# Shaping a nanobody against an iron-molybdenum cofactor biosynthesis protein

The target is a dinitrogenase iron-molybdenum cofactor biosynthesis protein from Candidatus Verstraetearchaeota, or possibly one domain of it. The binder is a 126-residue nanobody.

Target sequence: MKLAIVTDDGVNVSKHFGRAPYYLVVEVEGSSIKEKRLVPKLGHGQFHHGAHQQESRGPHMGSDQKHRAIINPISDCQVVICGGMGMGAYQSLILNGIRPIITNIDRAEEAIDAYLNGRIEDHPELIH

Starting nanobody: QVQLVESGGGLVQAGDSLRLSCAASGRSVSFYDMGWFRQALGKEREFVAVILKFGGEIYYTDSVKGRFTISRDNAKNTVYLQMNSLKPEDTAVYYCARTNIYRPGRGSEPDLYKYWGQGTQVTVSS

A model of the two together, with the target as the first chain:
Amino acid sequence: MKLAIVTDDGVNVSKHFGRAPYYLVVEVEGSSIKEKRLVPKLGHGQFHHGAHQQESRGPHMGSDQKHRAIINPISDCQVVICGGMGMGAYQSLILNGIRPIITNIDRAEEAIDAYLNGRIEDHPELIH
Amino acid sequence: QVQLVESGGGLVQAGDSLRLSCAASGRSVSFYDMGWFRQALGKEREFVAVILKFGGEIYYTDSVKGRFTISRDNAKNTVYLQMNSLKPEDTAVYYCARTNIYRPGRGSEPDLYKYWGQGTQVTVSS
């Protein structure tokens, strides 16, 4: 099974799901880590950084389309861990079969350890 | 502090139906995994049903599948257990429980749940 940690640097859990440039994707078998890899993630601002606006694909992508693009690289993950996110992103993850966990743990390694030991707590009060 | 208050228990005859309610205080129940457990006299507390947060999955213990339905009403911040075709072996105190801890699996383990209601007695006579 796979889980994803939203991160700016591969070390710390990001508090900003939309802006963060990476997922740290962790493959787990039982309680053992089999692989970790840093996967590029689309940031929220990257959807408007186009060479032209001739097509007027609307003034912007809808938030659902943006969330699907952000979520696509982790579509094979069962869980995503982040320090904070908007309600729209939270619900989009659930709709795409990915369980969001909002953690107050700062270090990715500690968050992974809490997950593997069945101790990781979700903090929905941290939704923006 | 989170409070869970069960209601709707009672004495019924085999084949009857009951609907249990679990009224929650605080943040919407949709943010949490919500479970029903039961404890018969002299036995350990056992899993009955769980509804996972938001549009999450629903799981039942085998002995209640097809007879019991778990649901929630976010507007009333309430979780329900509709119990149809009741049997004497369903006699127990029924507890509502909530967890914000994630553990891989069905959420069927009582030690996963941090918050519990006081329980409501269901007695099914022949």
């Amino acid at each position: 099974m796979k889980l994803a940690i939203v991160t700016d640097d591969g070390v710390n859990v990001s508090k900003h799901f939309g802006r963060a440039p990476y997922y740290l994707v962790v493959e787990v078998e039982g309680s053992s880590i089999k692989e970790k890899r840093l996967v590029p993630k689309l940031g929220h601002g990257q959807f408007h950084h186009g060479a032209h606006q001739q097509e007027s694909r609307g003034p912007h992508m809808g938030s659902d389309q943006k969330h699907r693009a952000i979520i696509n690289p982790i579509s094979d993950c069962q869980v995503v861990i982040c320090g904070g996110m908007g309600m729209g992103a939270y619900q989009s993850l659930i709709l795409n079969g990915i369980r969001p966990i909002i953690t107050n743990i700062d270090r990715a390694e500690e968050a992974i350890d809490a997950y593997l030991n069945g101790r990781i707590e979700d903090h929905p009060e941290l939704i923006h | 502090q989170v409070q869970l208050v069960e209601s709707g228990g009672g004495l019924v005859q085999a084949g009857d139906s009951l609907r249990l309610s679990c009224a929650a205080s605080g943040r919407s129940v949709s943010f949490y995994d919500m479970g029903w457990f039961r404890q018969a006299l002299g036995k350990e507390r056992e899993f009955v049903a769980v509804i996972l947060k938001f549009g999450g999955e629903i799981y039942y213990t085998d002995s209640v599948k097809g007879r019991f339905t778990i649901s929630r009403d976010n507007a009333k911040n309430t979780v329900y257990l509709q119990m149809n075709s009741l049997k004497p072996e369903d006699t127990a105190v029924y507890y509502c429980a909530r967890t914000n801890i994630y553990r891989p699996g069905r959420g069927s383990e009582p030690d996963l749940y941090k918050y519990w209601g006081q329980g409501t007695q269901v007695t099914v006579s022949s």

The site spans the target's helical residues M87, Y90 and I94, a strand containing R99 to I101, and the C-terminal stretch from Y115 to I127. Numbering is sequential along each chain, with no antibody scheme applied.

Every verdict on binding comes from a computed assessment of a modelled interface, so neither structures nor outcomes are measured. Each variant is built from and compared with the working design, the best so far.

## CDR1, CDR2 and the target's C-terminal stretch

What happens when CDR1 takes R27K and Y32L?

The pair is expected to hurt badly. In the starting design, R27 lies against the target's P124 and E125, and Y32 also rests on P124. The variant cannot be placed reliably on the target. Aromatic rings pack well against proline, which leucine may not reproduce, but either substitution could be responsible.

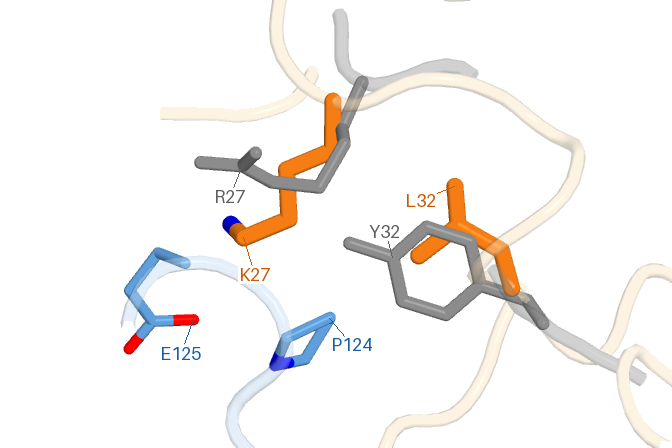
R27K and Y32L near the target's P124 and E125, with old side chains gray, new ones orange and target residues blue. The close-ups each come from a single predicted structure, whose polar contacts are dashed; the text counts only contacts that most of the models share.

How does F31E fare in the same loop?

Predicted affinity is lower. F31 covers the target's M87, P124 and I127, whereas glutamate reaches only P124, probably because a charged group suits this nonpolar patch poorly. The binder's F54 picks up contacts with the target's G97 to R99, but its K53 loses those with R99 and P100, and its R27 leaves P124.

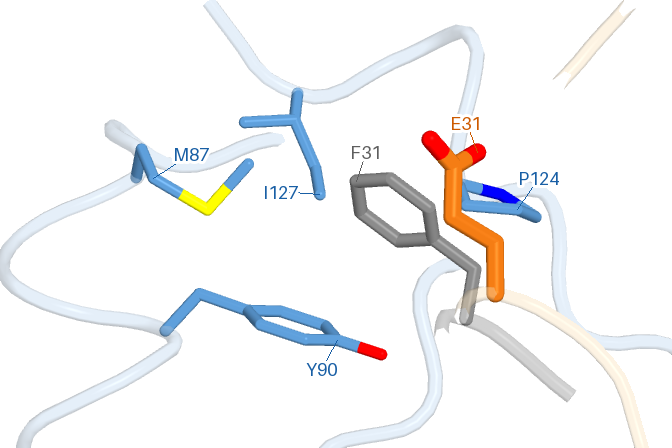
F31E with the target's M87, Y90, P124 and I127.

What about F31L together with K53E in CDR2?

The result is a large predicted loss, with no dependable bound model. K53 normally forms a salt bridge with the target's D122 and hydrogen bonds to Y90 and the P100 backbone, despite the like charge of nearby R99. Glutamate might repel D122, and leucine offers less surface than F31, but the effects cannot be separated.

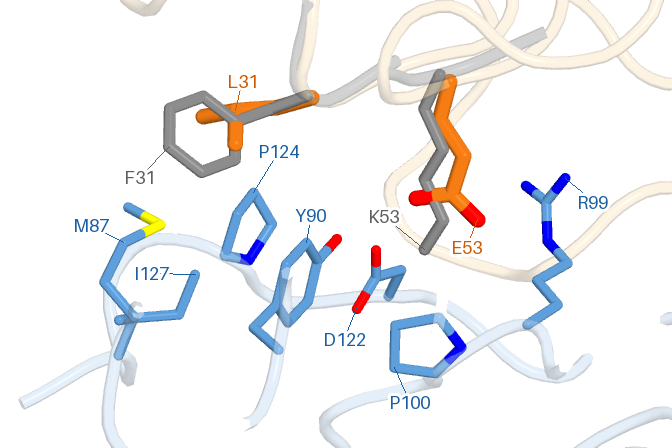
K53E and F31L, overlaid on the earlier design's pose, with target residues including M87, R99, D122 and P124.

## Around the target's strand

What does Y32L do alongside Y102N in CDR3?

It is predicted to be severely damaging, leaving the binding position uncertain. Y102 nestles among the target's V79, R99, I101 and Y115, and its backbone hydrogen bonds to that of I120. Small, polar asparagine would probably fill this space poorly, though Y32L also alters the contact with the target's P124.

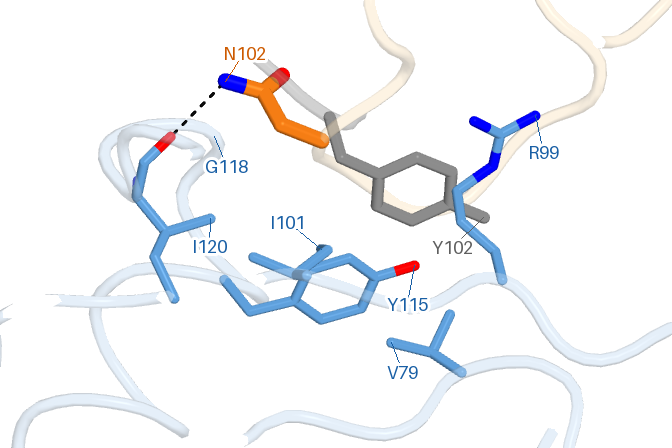
Y102N with target residues including V79, R99, I101 and Y115.

How does CDR2 respond to L52M and K53R?

These are predicted to destabilize the complex greatly, and no convincing arrangement emerges. L52 only grazes the target's R99, and arginine keeps the positive charge that faces the target's D122. The contacts do not explain so large an effect.

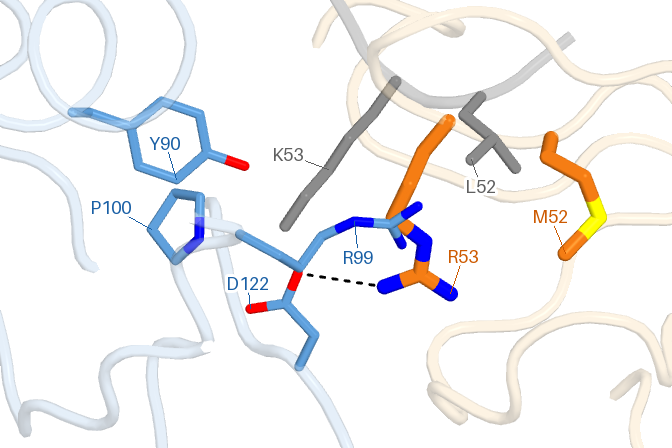
K53R and L52M with the target's Y90, R99, P100 and D122.

And Y32F combined with Y102H?

Predicted affinity is far lower, with no trustworthy model of the complex. Both positions keep a ring, but phenylalanine drops the hydroxyl of the residue on the target's P124, and histidine offers the target's I101 and Y115 a smaller, more polar surface. Either might matter.

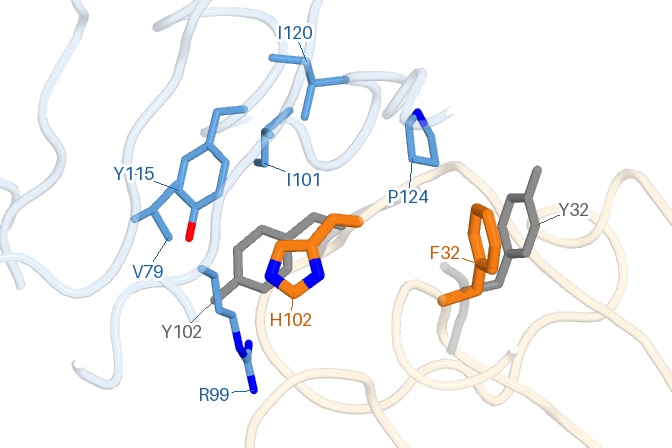
Y102H and Y32F with target residues including I101, Y115 and P124.

## CDR3 along the target's loop

What follows from N100K?

It is expected to help, and it enters the working design. N100 pairs backbone to backbone with the target's D122 and makes a further hydrogen bond to that backbone. Lysine keeps the pairing and trades the further bond for packing against E121 and a hydrogen bond to H123. Its reach and positive charge plausibly suit this acidic loop.

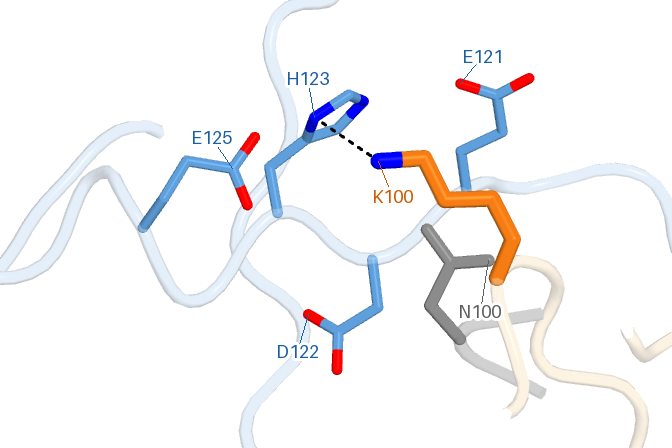
N100K with the target's E121, D122, H123 and E125.

How do F31L, K100S and Y102L fare together?

They bring a steep predicted loss, and the nanobody finds no clear position. All three side chains shrink. F31, which now also touches the target's Y90, and Y102 lose their rings, while serine is probably too short to reach the target's H123. No single cause can be isolated.

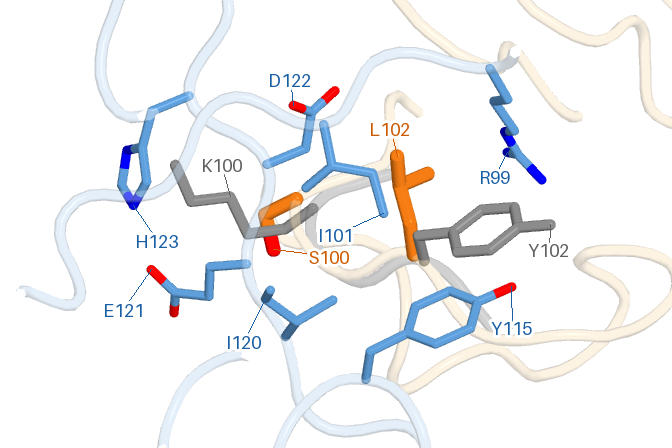
Y102L and K100S with target residues including I101, Y115, E121 and H123.

What comes of I58T in CDR2 with P104D in CDR3?

The combination is expected to hurt considerably, and its placement is unreliable. I58 has no consistent contact with the target, while P104 leans on the target's Y115. Replacing proline changes both that contact and the freedom of the CDR3 backbone.

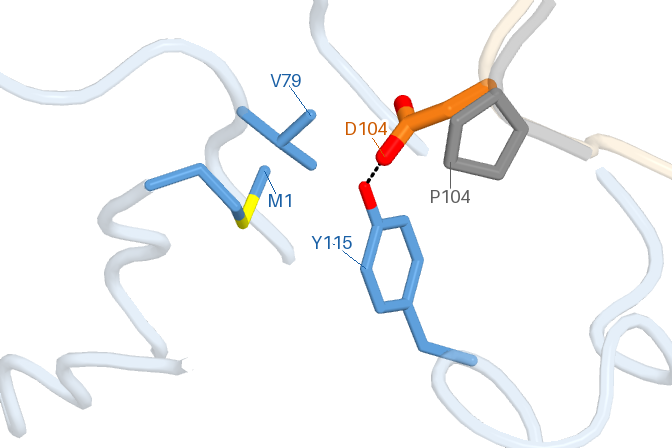
P104D with the target's M1, V79 and Y115.

What is the effect of R27I, F31W and K100F?

The trio is predicted to be very damaging, with no credible bound structure. It removes positive charges near the target's acidic E121 and E125 and puts a larger ring on the M87 patch. Lost charge or crowding could each contribute.

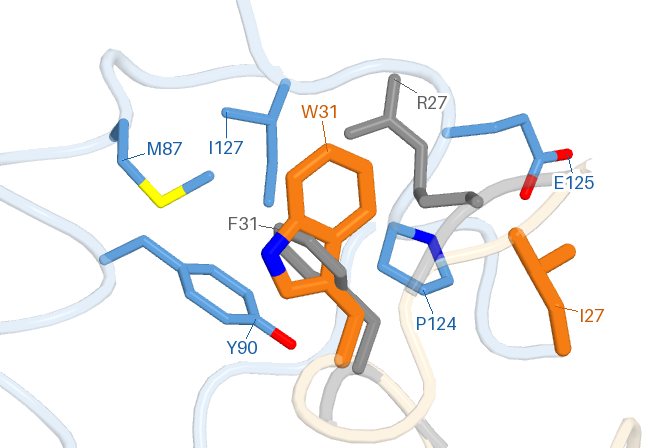
F31W and R27I with the target's M87, Y90, P124, E125 and I127.

How does P104D behave alone?

Predicted affinity falls sharply, again without a reliable model, so I58T is not needed for such a drop. In this background, aspartate apparently cannot make up for the proline that rests on the target's Y115.

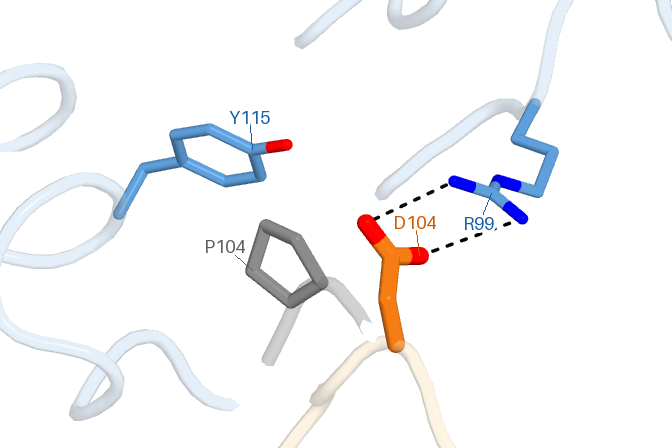
P104D with the target's R99 and Y115.

And P104I?

This too is a large predicted loss, with the binding position unresolved. Isoleucine is nonpolar and could in principle pack against the target's Y115. Proline may therefore be contributing loop shape in this design as well as contact.

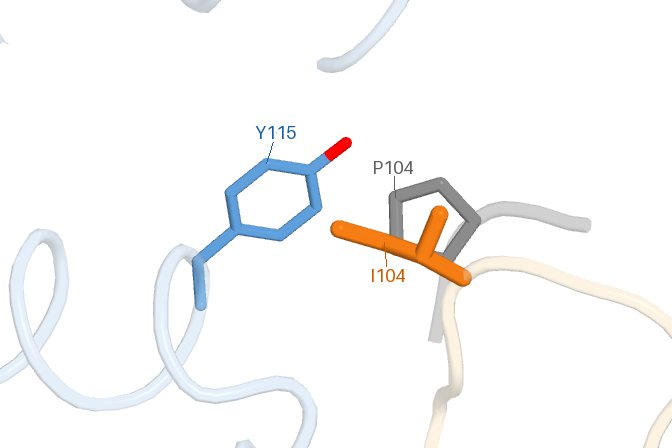
P104I with the target's Y115.

## The helices, the strand and the loop together

What do S30R in CDR1 and G55Y and E57R in CDR2 do?

Together they are predicted to be advantageous, and all three join the working design. None of the original residues contacts the target consistently. Y55 now packs against the target's I94 and L95, R30 brushes M87, and R57 still has no lasting partner. The neighboring binder residue F54 also reaches the target's Q91. Covering nonpolar helix surface is a plausible benefit, but no variant tests Y55 separately.

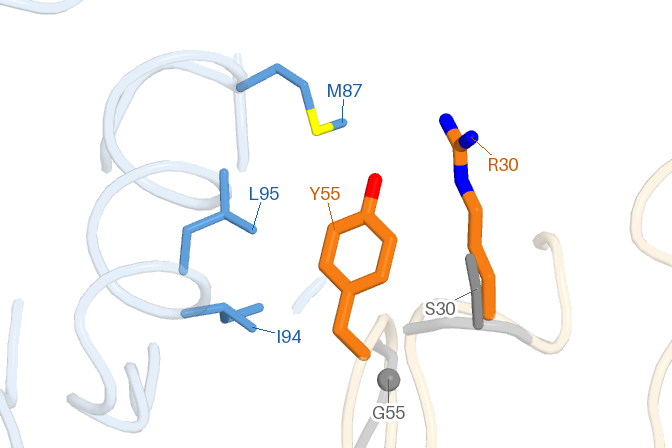
G55Y and S30R with the target's M87, I94 and L95.

What happens with K53Y, K100Y and Y102L?

They are predicted to destabilize the complex severely, and no well-defined fit remains. Tyrosine at 53 cannot form the salt bridge with the target's D122, a second positive charge disappears beside its E121, and the ring against its I101 and Y115 is gone. Any of these could contribute.

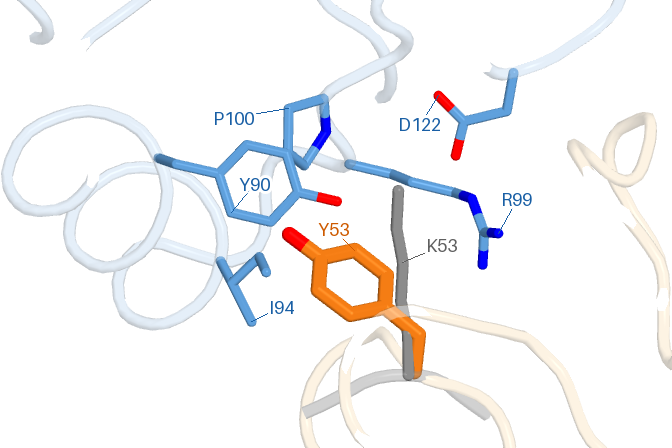
K53Y, overlaid on the earlier design's pose, with the target's Y90, I94, R99, P100 and D122.

How does the working design take K53R with P104D?

The pair gives a predicted gain and is carried forward. R53 keeps the salt bridge with the target's D122 but gives up lysine's contacts with Y90, R99 and P100. D104 still packs on the target's Y115, adds a hydrogen bond to it, and forms a salt bridge with R99, which the binder's D33 no longer holds. The binder's F54 shifts from the target's Y90 and Q91 to R99 and P100, and Y55 reaches G97.

Both substitutions appear earlier in variants with large predicted losses. They may depend on each other, on the newly added R30, Y55 and R57, or on both.

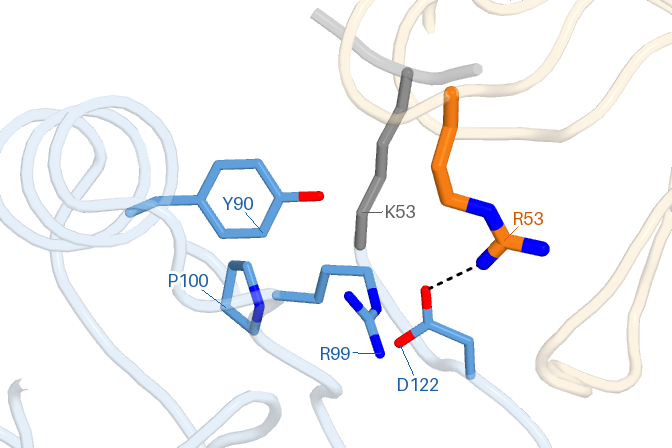
K53R with the target's Y90, R99, P100 and D122.

What does K100N do in this setting?

Restoring asparagine is expected to hurt greatly, so lysine stays. The backbone pairing with the target's D122 survives, but the contacts with E121 and H123 vanish. The binder's D104 also stops packing on the target's Y115, although Y102 gains contact with R99. As with N100K, this points to the value of lysine's side chain.

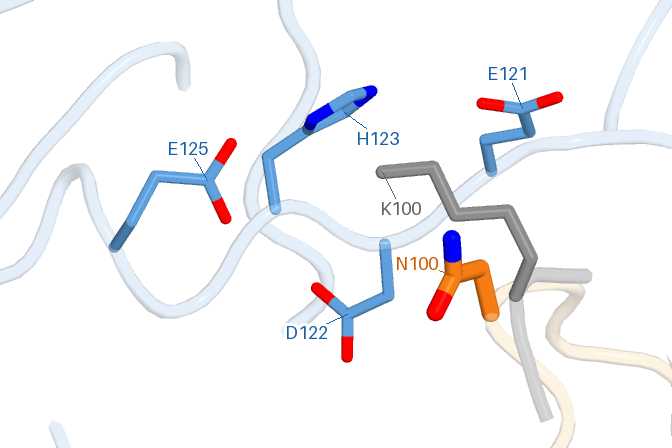
K100N with the target's E121, D122, H123 and E125.

## What this target wants from a binder

The best design carries S30R, K53R, G55Y, E57R, N100K and P104D. Its predicted affinity is far higher than the starting design's, and its interface is modelled with confidence.

Final nanobody: QVQLVESGGGLVQAGDSLRLSCAASGRSVRFYDMGWFRQALGKEREFVAVILRFYGRIYYTDSVKGRFTISRDNAKNTVYLQMNSLKPEDTAVYYCARTKIYRDGRGSEPDLYKYWGQGTQVTVSS

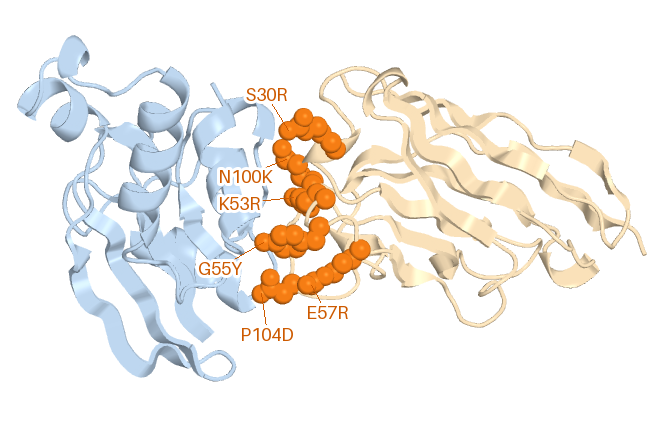
The whole final complex, with the target pale blue, the binder pale orange and side chains that differ from the start as orange spheres.

The predictions favor positive side chains along the target's acidic loop: the binder's R53 at D122, and K100 at E121 and H123. Lysine's advantage over asparagine at 100 is the best-isolated result. CDR3 also holds this loop through backbone hydrogen bonds, from binder positions 100, 102 and 103 to the target's D122, I120 and G118.

On nonpolar surfaces, the models favor aromatic rings. The binder's F31 covers the target's M87, Y90, P124 and I127, Y32 joins R27 on P124, F54 and Y55 lie over I94, and Y102 meets I101 and Y115. Apart from F31, these positions are never changed singly, so their individual importance is less certain.

Aspartate at binder position 104 is favored, facing the target's R99 and Y115, but only in the company of R30, R53, Y55 and R57. Otherwise proline is the safer choice. The predictions argue against an acid at binder position 31 and, more tentatively, against losing the positive charge at 53 or replacing the tyrosines at 32 and 102.